Designing an antibody Fv against a DUF2147 domain-containing protein

The starting design is an antibody Fv: VH: QVQLQQSGADLVRPGASVKLSCTASGFTFTNYLMHWVKQRPEQGLEWIGRIDPDDGEAKYAPKFQDKATLTADTSSNTAYLQLSSLTSEDTAVYYCGRGDQAISWGQGTTLTVSS VL: DIVMTQSQKLMSTSVGDRVSITCKASQIVGYKVAWYQQKPGQSPKPLIYLADERETGVPDRFTGSGSGTDFTLTINNVQSDDLADYFCLQYKQMPLTFGAGTKLELK

Its target is a DUF2147 domain-containing protein from Gammaproteobacteria: MKMPLISTSLSVLCGLLLLTTAQAADPHSPVGQWKTIDDKSGKPKSIVQITEDNGILTGKIVELLEGAAEKTCSKCEGNLQDKPLVGMRILWDLKKDGDEWIDGKIFNPADGGTYTSKAKLSSNGKTLEVTGKWMFFSKQQQWQRVN

In silico complex, binder last:
């Protein structure tokens, strides 16, 4: 006789603990996924996943979109030369300072350069302004929140 | 539209100082590095230095370290090049430029140092 | 300092020709080279960055090539409006340094 397996139902209750939502739903945090834009075409280029560990932001490319010109880092130097863009860490060491995240680094695979970075959320949390400065040049981008 | 409007031509005496200006519009001034370059017909283009308007940090070519001072005023979106102890060698056209992936230049300022 | 050498000071060409302007760095600069056009009485105009990337609005008959120490700006189908001075810039390291320029004229 099959016991109703109330013990099996209790195992499902353990599974309910896995339904707790992660911090990724916070519109006041850069944590989540962001669509980047290709400077030349104006088309979506990549999806970047931003995560947080002990107040420090890290971001990596998780997907390439139609605006991506290449799948590898052809202008990178050293151990990154010709490495795949998907999985590449491009943003790190950002920490919160008031309404900005500052003193970070952003790597631009298009020029192989690492920039000193800061980021600022829009008031509605849907746009992330990312600024990178290198010794001679700087760039500013607007990233669009995906989720 | 990105624009860099430089101050007008100037005529100064040797030994004086001068402060040239470069007013930016059409972009967020504090997000970009601002460059200064000297051009003379026989010596070509020489990089003087660059400034970060956000924190005022400047870096200079060694030959201009004791000649030039770069400053920026974020309230007026204006970068400045100050040249001290002027000599005839300072007679040149001076360009400011915004550092993006290349330098985008203002129209230039002609400085003439003459006794 | 990195010296950027443009060995040709003057090049004569005809409308419709293909012209190649060279620039050699005294040490490796990777792809950190830009090309500028300057017409008399005007400020320099950026043409190429990262050795081979065209600036917005630059006609595709202008192409950049090279890496490391040897760089070339090629102008296909030269037009009278292309008569100018052309110079390279390295931005690998401080101080930024420019080539002395190559003047392109009709002959």
């Amino acid at each position: 006789m099959k016991m109703p397996l109330i013990s099996t139902s209790l195992s499902v209750l353990c599974g309910l603990l896995l339904l707790t939502t992660a911090q990724a739903a916070d519109p006041h945090s850069p944590v989540g996924q962001w669509k980047t834009i290709d400077d030349k075409s104006g088309k979506p280029k990549s999806i970047v996943q931003i995560t947080e560990d002990n107040g420090i932001l890290t971001g990596k490319i998780v997907e390439l979109l139609e605006g991506a010109a290449e799948k590898t880092c052809s202008k990178c130097e050293g151990n990154l030369q010709d490495k795949p863009l998907v999985g590449m860490r491009i943003l790190w060491d950002l920490k919160k300072d008031g309404d900005e995240w500052i003193d970070g680094k952003i790597f631009n695979p298009a020029d192989g350069g690492t920039y000193t970075s800061k980021a600022k959320l829009s008031s509605n949390g849907k746009t992330l302004e990312v600024t990178g400065k290198w010794m001679f040049f700087s760039k500013q981008q607007q990233w669009q929140r995906v989720n | 539209q990105v624009q860099l409007q430089q101050s007008g031509a100037d005529l100064v005496r040797p030994g004086a100082s001068v402060k040239l200006s470069c007013t930016a519009s059409g972009f967020t001034f504090t997000n970009y590095l601002m460059h200064w370059v000297k051009q003379r017909p026989e010596q070509g283009l020489e990089w003087i230095g660059r400034i970060d308007p956000d924190d005022g940090e400047a870096k200079y070519a060694p030959k201009f370290q004791d000649k030039a001072t770069l400053t920026a005023d974020t309230s007026s979106n204006t970068a400045y090049l100050q040249l001290s102890s002027l000599t005839s060698e300072d007679t040149a056209v001076y360009y400011c430029g915004r550092g993006d992936q290349a330098i985008s230049w203002g129209q230039g300022t002609t400085l003439t140092v003459s006794s | 300092d990195i010296v950027m050498t443009q060995s040709q000071k003057l090049m004569s060409t005809s409308v419709g020709d293909r012209v190649s302007i060279t620039c050699k760095a005294s040490q490796i600069v990777g792809y950190k080279v830009a090309w500028y056009q300057q017409k008399p009485g005007q400020s320099p105009k950026p043409l190429i960055y990262l050795a081979d990337e065209r600036e917005t609005g630059v006609p595709d008959r202008f192409t950049g090539s090279g890496s490391g120490t040897d760089f070339t700006l090629t102008i296909n189908n030269v037009q009278s409006d292309d008569l100018a001075d052309y110079f390279c810039l390295q931005y690998k390291q401080m101080p930024l340094t420019f080539g002395a320029g190559t003047k392109l004229e009709l002959k």

The Fv sits around the target's stretch from K133 to Q140, with both chains enclosing F136 and F137 and acidic residues meeting nearby target lysines. Binder residues are marked VH or VL, unmarked residues are the target's, and numbering is sequential along each chain. All structures and outcomes here are computed predictions, not assay results.

Trial 1. Does VH G99L strengthen, weaken or preserve binding? Result: It weakens it, by this estimate. The leucine reaches F136 and F137 and keeps the backbone pairing with S138, but another hydrogen bond to S138 disappears, as does one from VH N31. A bulky side chain may disturb this close backbone fit.

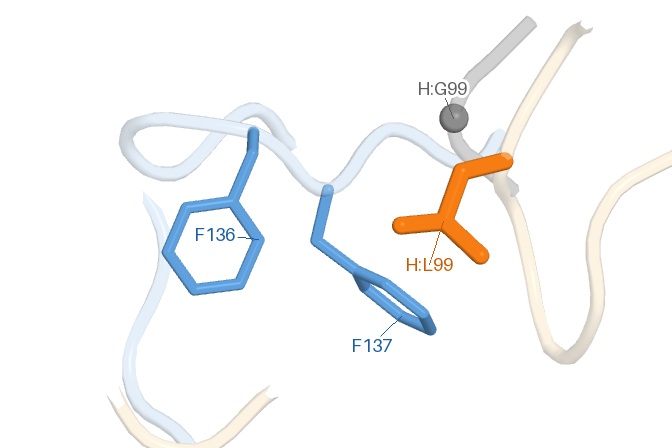
VH G99L beside target F136 and F137, with the old side chain gray, the new one orange and target residues blue. Only one of the repeated predictions is pictured each time, with dashes for its possible hydrogen bonds; the text goes by what most predictions agree on, which may be fewer bonds.

Trial 2. Does VL D52S damage the interface? Result: Yes, binding likely suffers. Aspartate forms a salt bridge with K75, whereas neutral serine only grazes it. The backbone of VL L50 also loses its hydrogen bond to K75, so a looser hold on this lysine may be responsible.

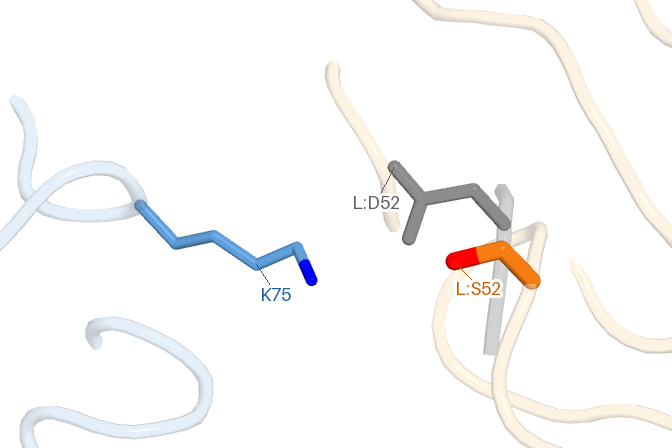
VL D52S beside target K75.

Trial 3. Are VH T30K and VL Y91M likely to make the binder stickier? Result: Yes, likely stickier, and both are carried forward. The lysine keeps the backbone hydrogen bond to K133 and adds a salt bridge with E100. The methionine stays against F137 but gives up W134. Elsewhere, VH N31 gains a hydrogen bond to E129, while VL K92 loses its salt bridge with E77. The new charge pair plausibly helps, but neither mutation is tested alone.

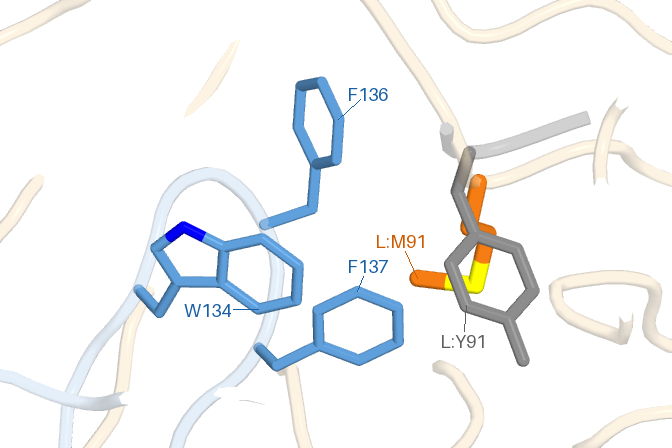
VL Y91M beside target W134, F136 and F137.

Trial 4. Does the variant with VH R50P and VH D100F show enhanced affinity over the running best? Result: No, predicted affinity is greatly diminished. Beforehand, the arginine hydrogen-bonds to the M135 backbone and the aspartate skims F137, S138 and K139. The variant cannot be placed reliably, so its contacts are unknown. Proline cannot supply the arginine's bond, though either mutation could be at fault.

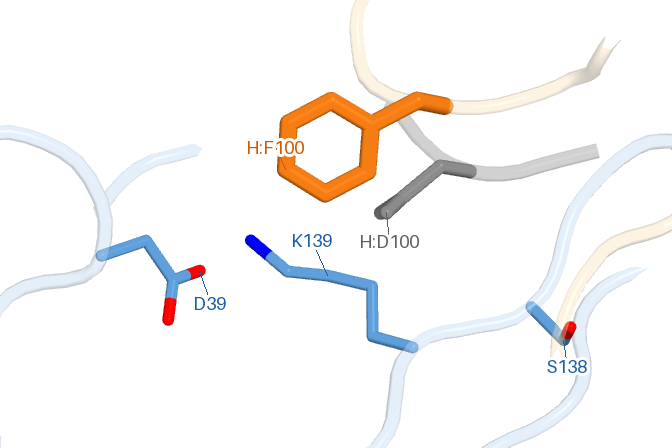
VH D100F with target D39, S138 and K139.

Trial 5. Were the binder to carry VH Y32L and VH L33V, how would it fare? Result: Likely far worse than the running best. VH position 32 trades contact with Q140 for K139. The shorter valine keeps F136 and the backbone bond to S138 but no longer packs against K133, F137 or S138, and VH W47 loses F136. Smaller side chains probably leave this central region underfilled.

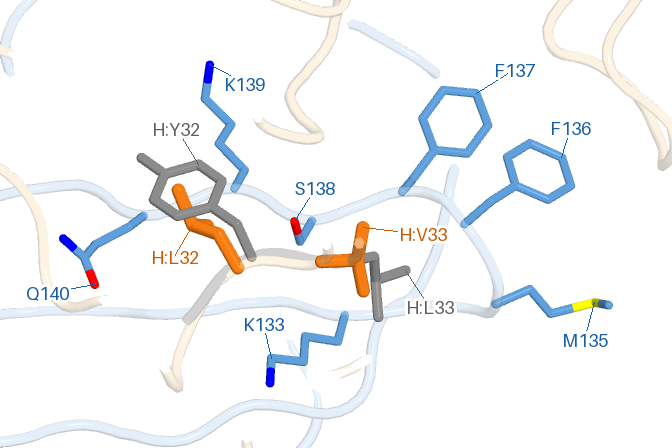
VH Y32L and VH L33V beside target K133 and M135 through Q140.

Trial 6. Do VH Y32F and VH Q101Y strengthen, weaken or preserve binding? Result: They strengthen it, by this estimate, and both are kept. The phenylalanine adds K139 to the contacts with S138 and Q140. Where glutamine merely brushes the target, the new tyrosine rests against D111, F137 and K139 and hydrogen-bonds to N108 and D111. VH D100 gains a salt bridge with K139, although VL L50 and VL E53 lose their bonds to K75. A ring with a polar tip seems suited to this mixed surface, but the credit cannot be divided.

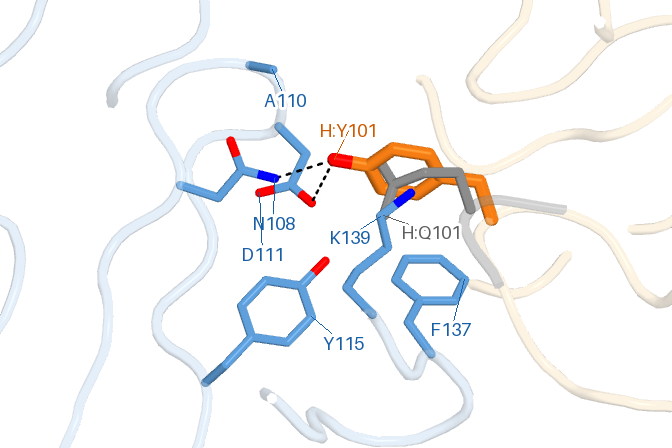
VH Q101Y among target N108, D111, F137 and K139.

Trial 7. Does VL L96V damage the interface? Result: No, it likely benefits binding, and it joins the running best. Both side chains touch F136, and VL E53 regains its salt bridge with K75. Valine may fit the ring more comfortably, but the contacts do not clearly explain the gain.

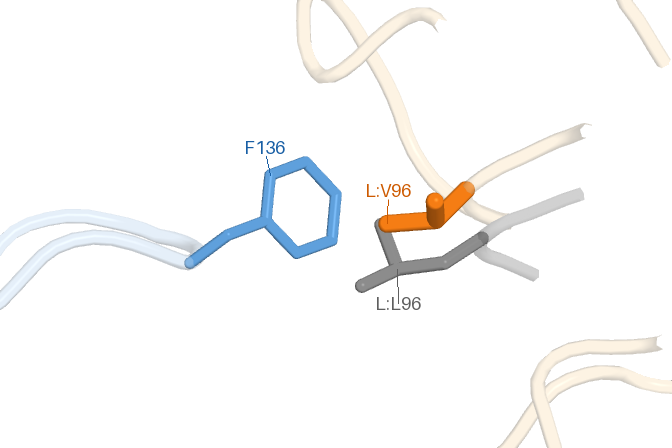
VL L96V beside target F136.

Trial 8. Are VL L50V and VL M94L likely to make the binder stickier? Result: No, likely much less sticky. The valine still meets D111 but lacks a backbone hydrogen bond to K75, which the running best has recovered. The new leucine keeps F136 and adds M135. These modest shifts do not explain so large a drop.

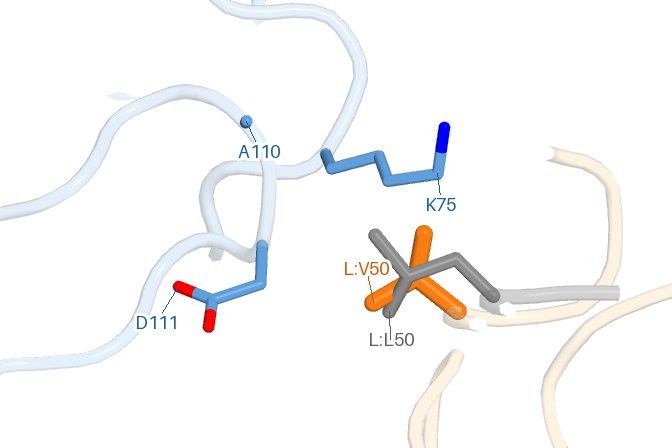
VL L50V beside target K75, A110 and D111.

Trial 9. Does the variant with VL K32F and VL V96L show enhanced affinity? Result: No, predicted affinity is comparable, and the running best stands. The phenylalanine lies against W134 and F137, as the lysine does, and the restored leucine still meets F136. VL D52 and VL E53 lose their salt bridges with K75, and VL M91 loses F136. Since this undoes trial 7, opposing effects may be cancelling.

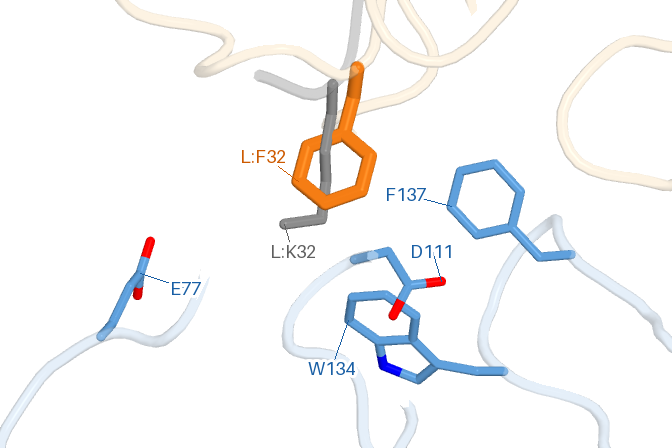
VL K32F among target E77, D111, W134 and F137.

Trial 10. Were the binder to carry VH F32L, how would it fare? Result: Likely far worse than the running best. Leucine retains S138 and K139 but loses Q140, and a new hydrogen bond from VH T28 to E129 does not compensate. Echoing trial 5, this suggests that a broad, flat ring covers the target strand better than a branched chain.

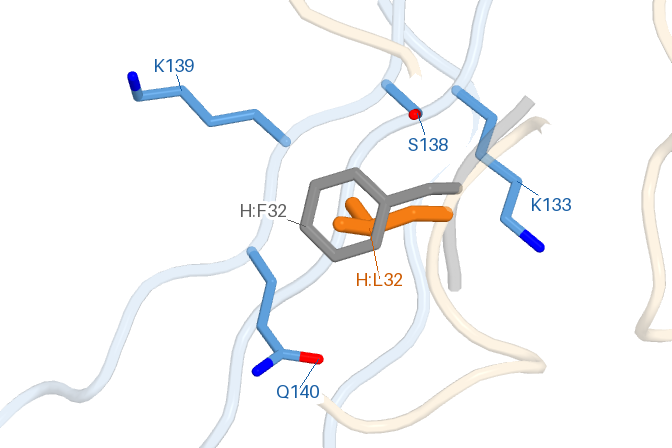
VH F32L beside target K133, S138, K139 and Q140.

Trial 11. Does VH D54N strengthen, weaken or preserve binding? Result: It weakens it, by this estimate. The salt bridge with K118 gives way to glancing contact with K118 and K133. Asparagine is about the size of aspartate, so the missing charge is the probable cause.

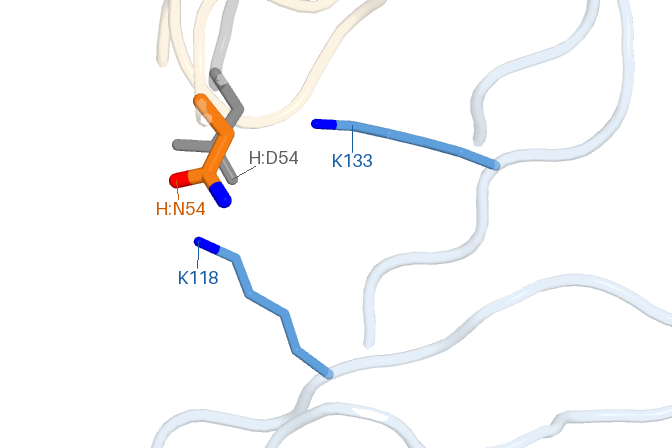
VH D54N beside target K118 and K133.

Trial 12. Do VH K30Y and VL M91F damage the interface? Result: Yes, binding likely suffers. The tyrosine keeps the backbone bond to K133 but forfeits the salt bridge with E100. The phenylalanine touches F136 and F137, as the methionine now does. The lost charge pair is the visible suspect, though a poorer fit of the rigid phenylalanine remains possible.

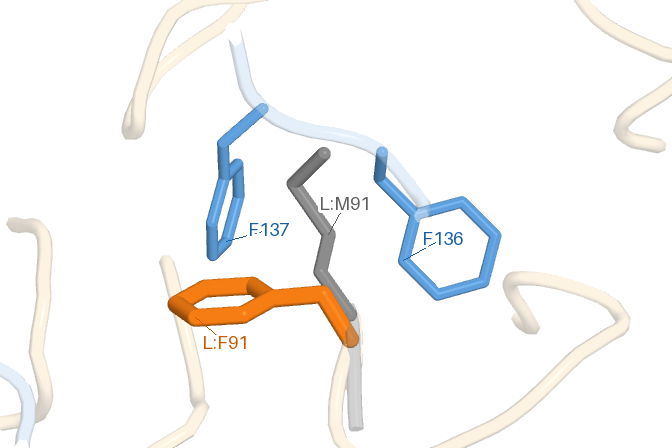
VL M91F beside target F136 and F137.

Trial 13. Is VL Y31A likely to make the binder stickier? Result: No, likely unchanged, and it is not kept. Tyrosine leans on K75, while alanine makes no lasting contact. That packing apparently contributes little.

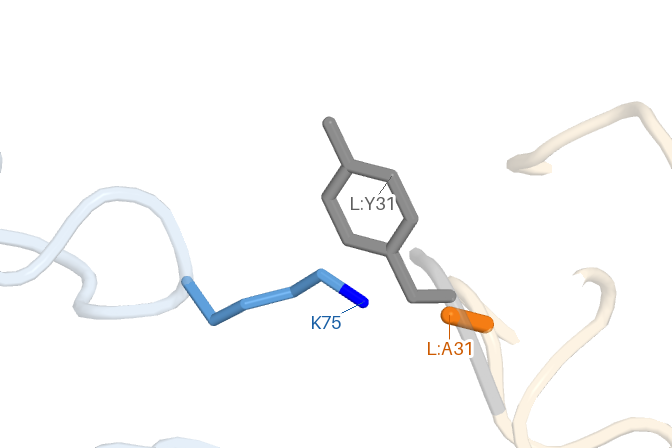
VL Y31A with target K75.

Trial 14. Does the VL K32F variant show enhanced affinity over the running best? Result: Yes, predicted affinity is enhanced, and the mutation is carried forward. The partners remain W134 and F137, while VL E53 loses its salt bridge with K75. These aromatic neighbours probably suit a nonpolar ring better than a charged lysine. The comparison with trial 9 also supports valine at VL position 96.

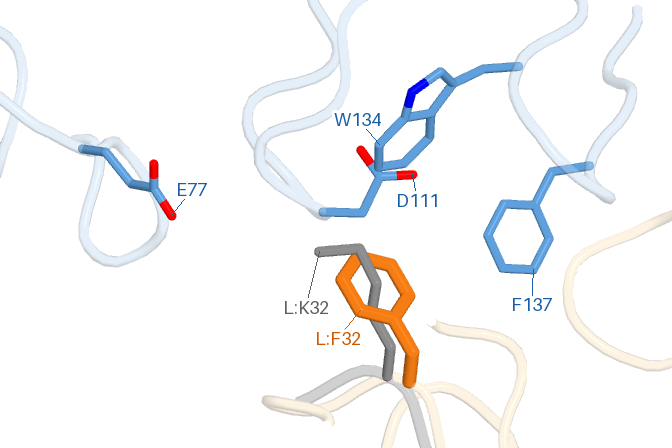
VL K32F among target E77, D111, W134 and F137.

Trial 15. Were the binder to carry VL E53Q and VL R54K, how would it fare? Result: Likely on par with the running best, which stays. The glutamate's salt bridge and the arginine's backbone hydrogen bond, both to K40, vanish, leaving only a faint touch from the new lysine. Those links seem dispensable, perhaps because water can replace them.

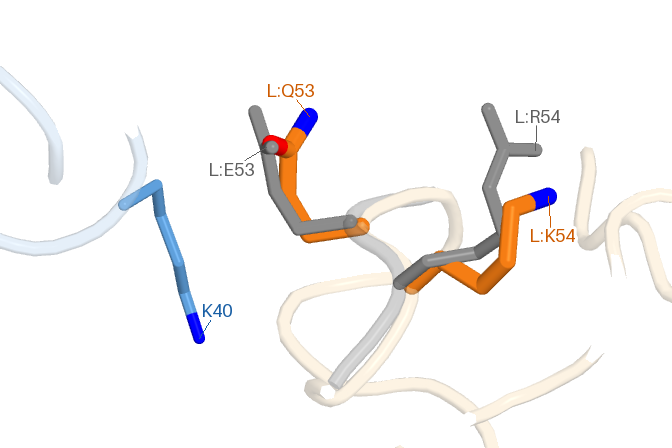
VL E53Q and VL R54K with target K40.

Trial 16. Do VH F32H and VH L33S strengthen, weaken or preserve binding? Result: They weaken it greatly, by this estimate. The histidine meets F137 instead of S138 through Q140, and the serine's packing and hydrogen bonds centre on F136 alone. Despite new bonds elsewhere, VH K30 loses E100 and K133, and VH N31 loses E129. The smaller, more polar pair appears to let the loop slip along the target.

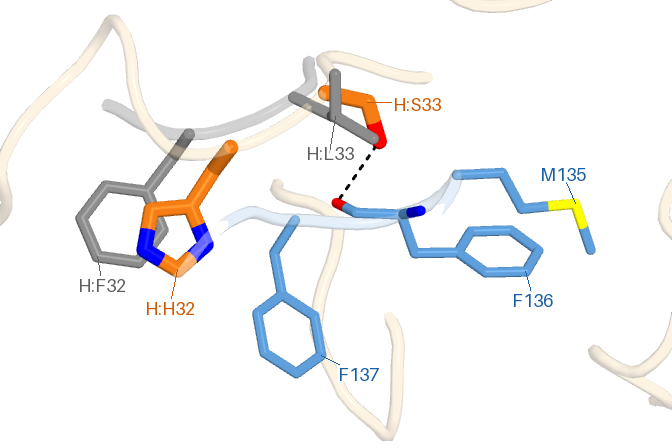
VH F32H and VH L33S beside target M135, F136 and F137, with the old binder laid onto the new pose.

Trial 17. Do VH N31T and VH F32L damage the interface? Result: Yes, binding likely suffers badly. The threonine retains T131 and Q140 but drops the hydrogen bond to E129. The leucine only grazes K133 and S138, abandoning the ring's packing along S138 through Q140. VH F32L is already very costly alone, so the threonine's share is unclear.

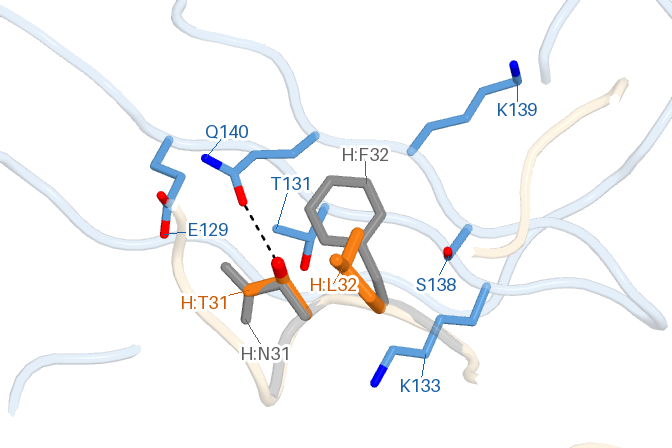
VH N31T and VH F32L with target E129, T131, K133 and S138 through Q140.

The best design overall comes from trial 14: VH: QVQLQQSGADLVRPGASVKLSCTASGFTFKNFLMHWVKQRPEQGLEWIGRIDPDDGEAKYAPKFQDKATLTADTSSNTAYLQLSSLTSEDTAVYYCGRGDYAISWGQGTTLTVSS VL: DIVMTQSQKLMSTSVGDRVSITCKASQIVGYFVAWYQQKPGQSPKPLIYLADERETGVPDRFTGSGSGTDFTLTINNVQSDDLADYFCLQMKQMPVTFGAGTKLELK

It carries VH T30K, VH Y32F, VH Q101Y, VL K32F, VL Y91M and VL L96V. Its interface is confidently modelled, and it is predicted to bind far better than the start.

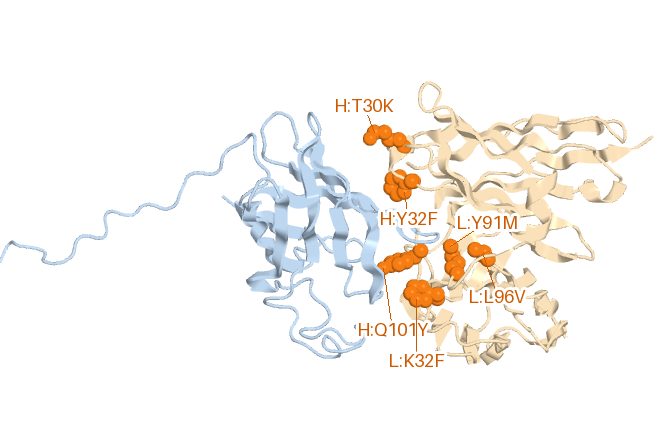
The final complex, with the target pale blue, the binder pale orange and side chains that differ from the start as orange spheres.

What does this target want from a binder? The predictions favor a fitted nonpolar surface around W134, F136 and F137, including VL F32 and VL V96, each supported by a single mutation. Along S138 through Q140 they favor a large ring such as VH F32, with tiny VH G99 against the target backbone. VH L33, VL M91 and the hydrogen-bonding ring of VH Y101 complete this core, though their evidence comes from paired mutations.

Around the core, the predictions favor complementary charges: VH D54 for K118, probably VH K30 for E100, and VL D52 near K75, although that last bridge is absent from the final model. VL positions 31, 53 and 54 appear tolerant. The changes to avoid are shrinking VH positions 32 and 33, putting leucine at VH position 99, neutralizing VH D54 or VL D52, and pairing VH R50P with VH D100F or VL L50V with VL M94L.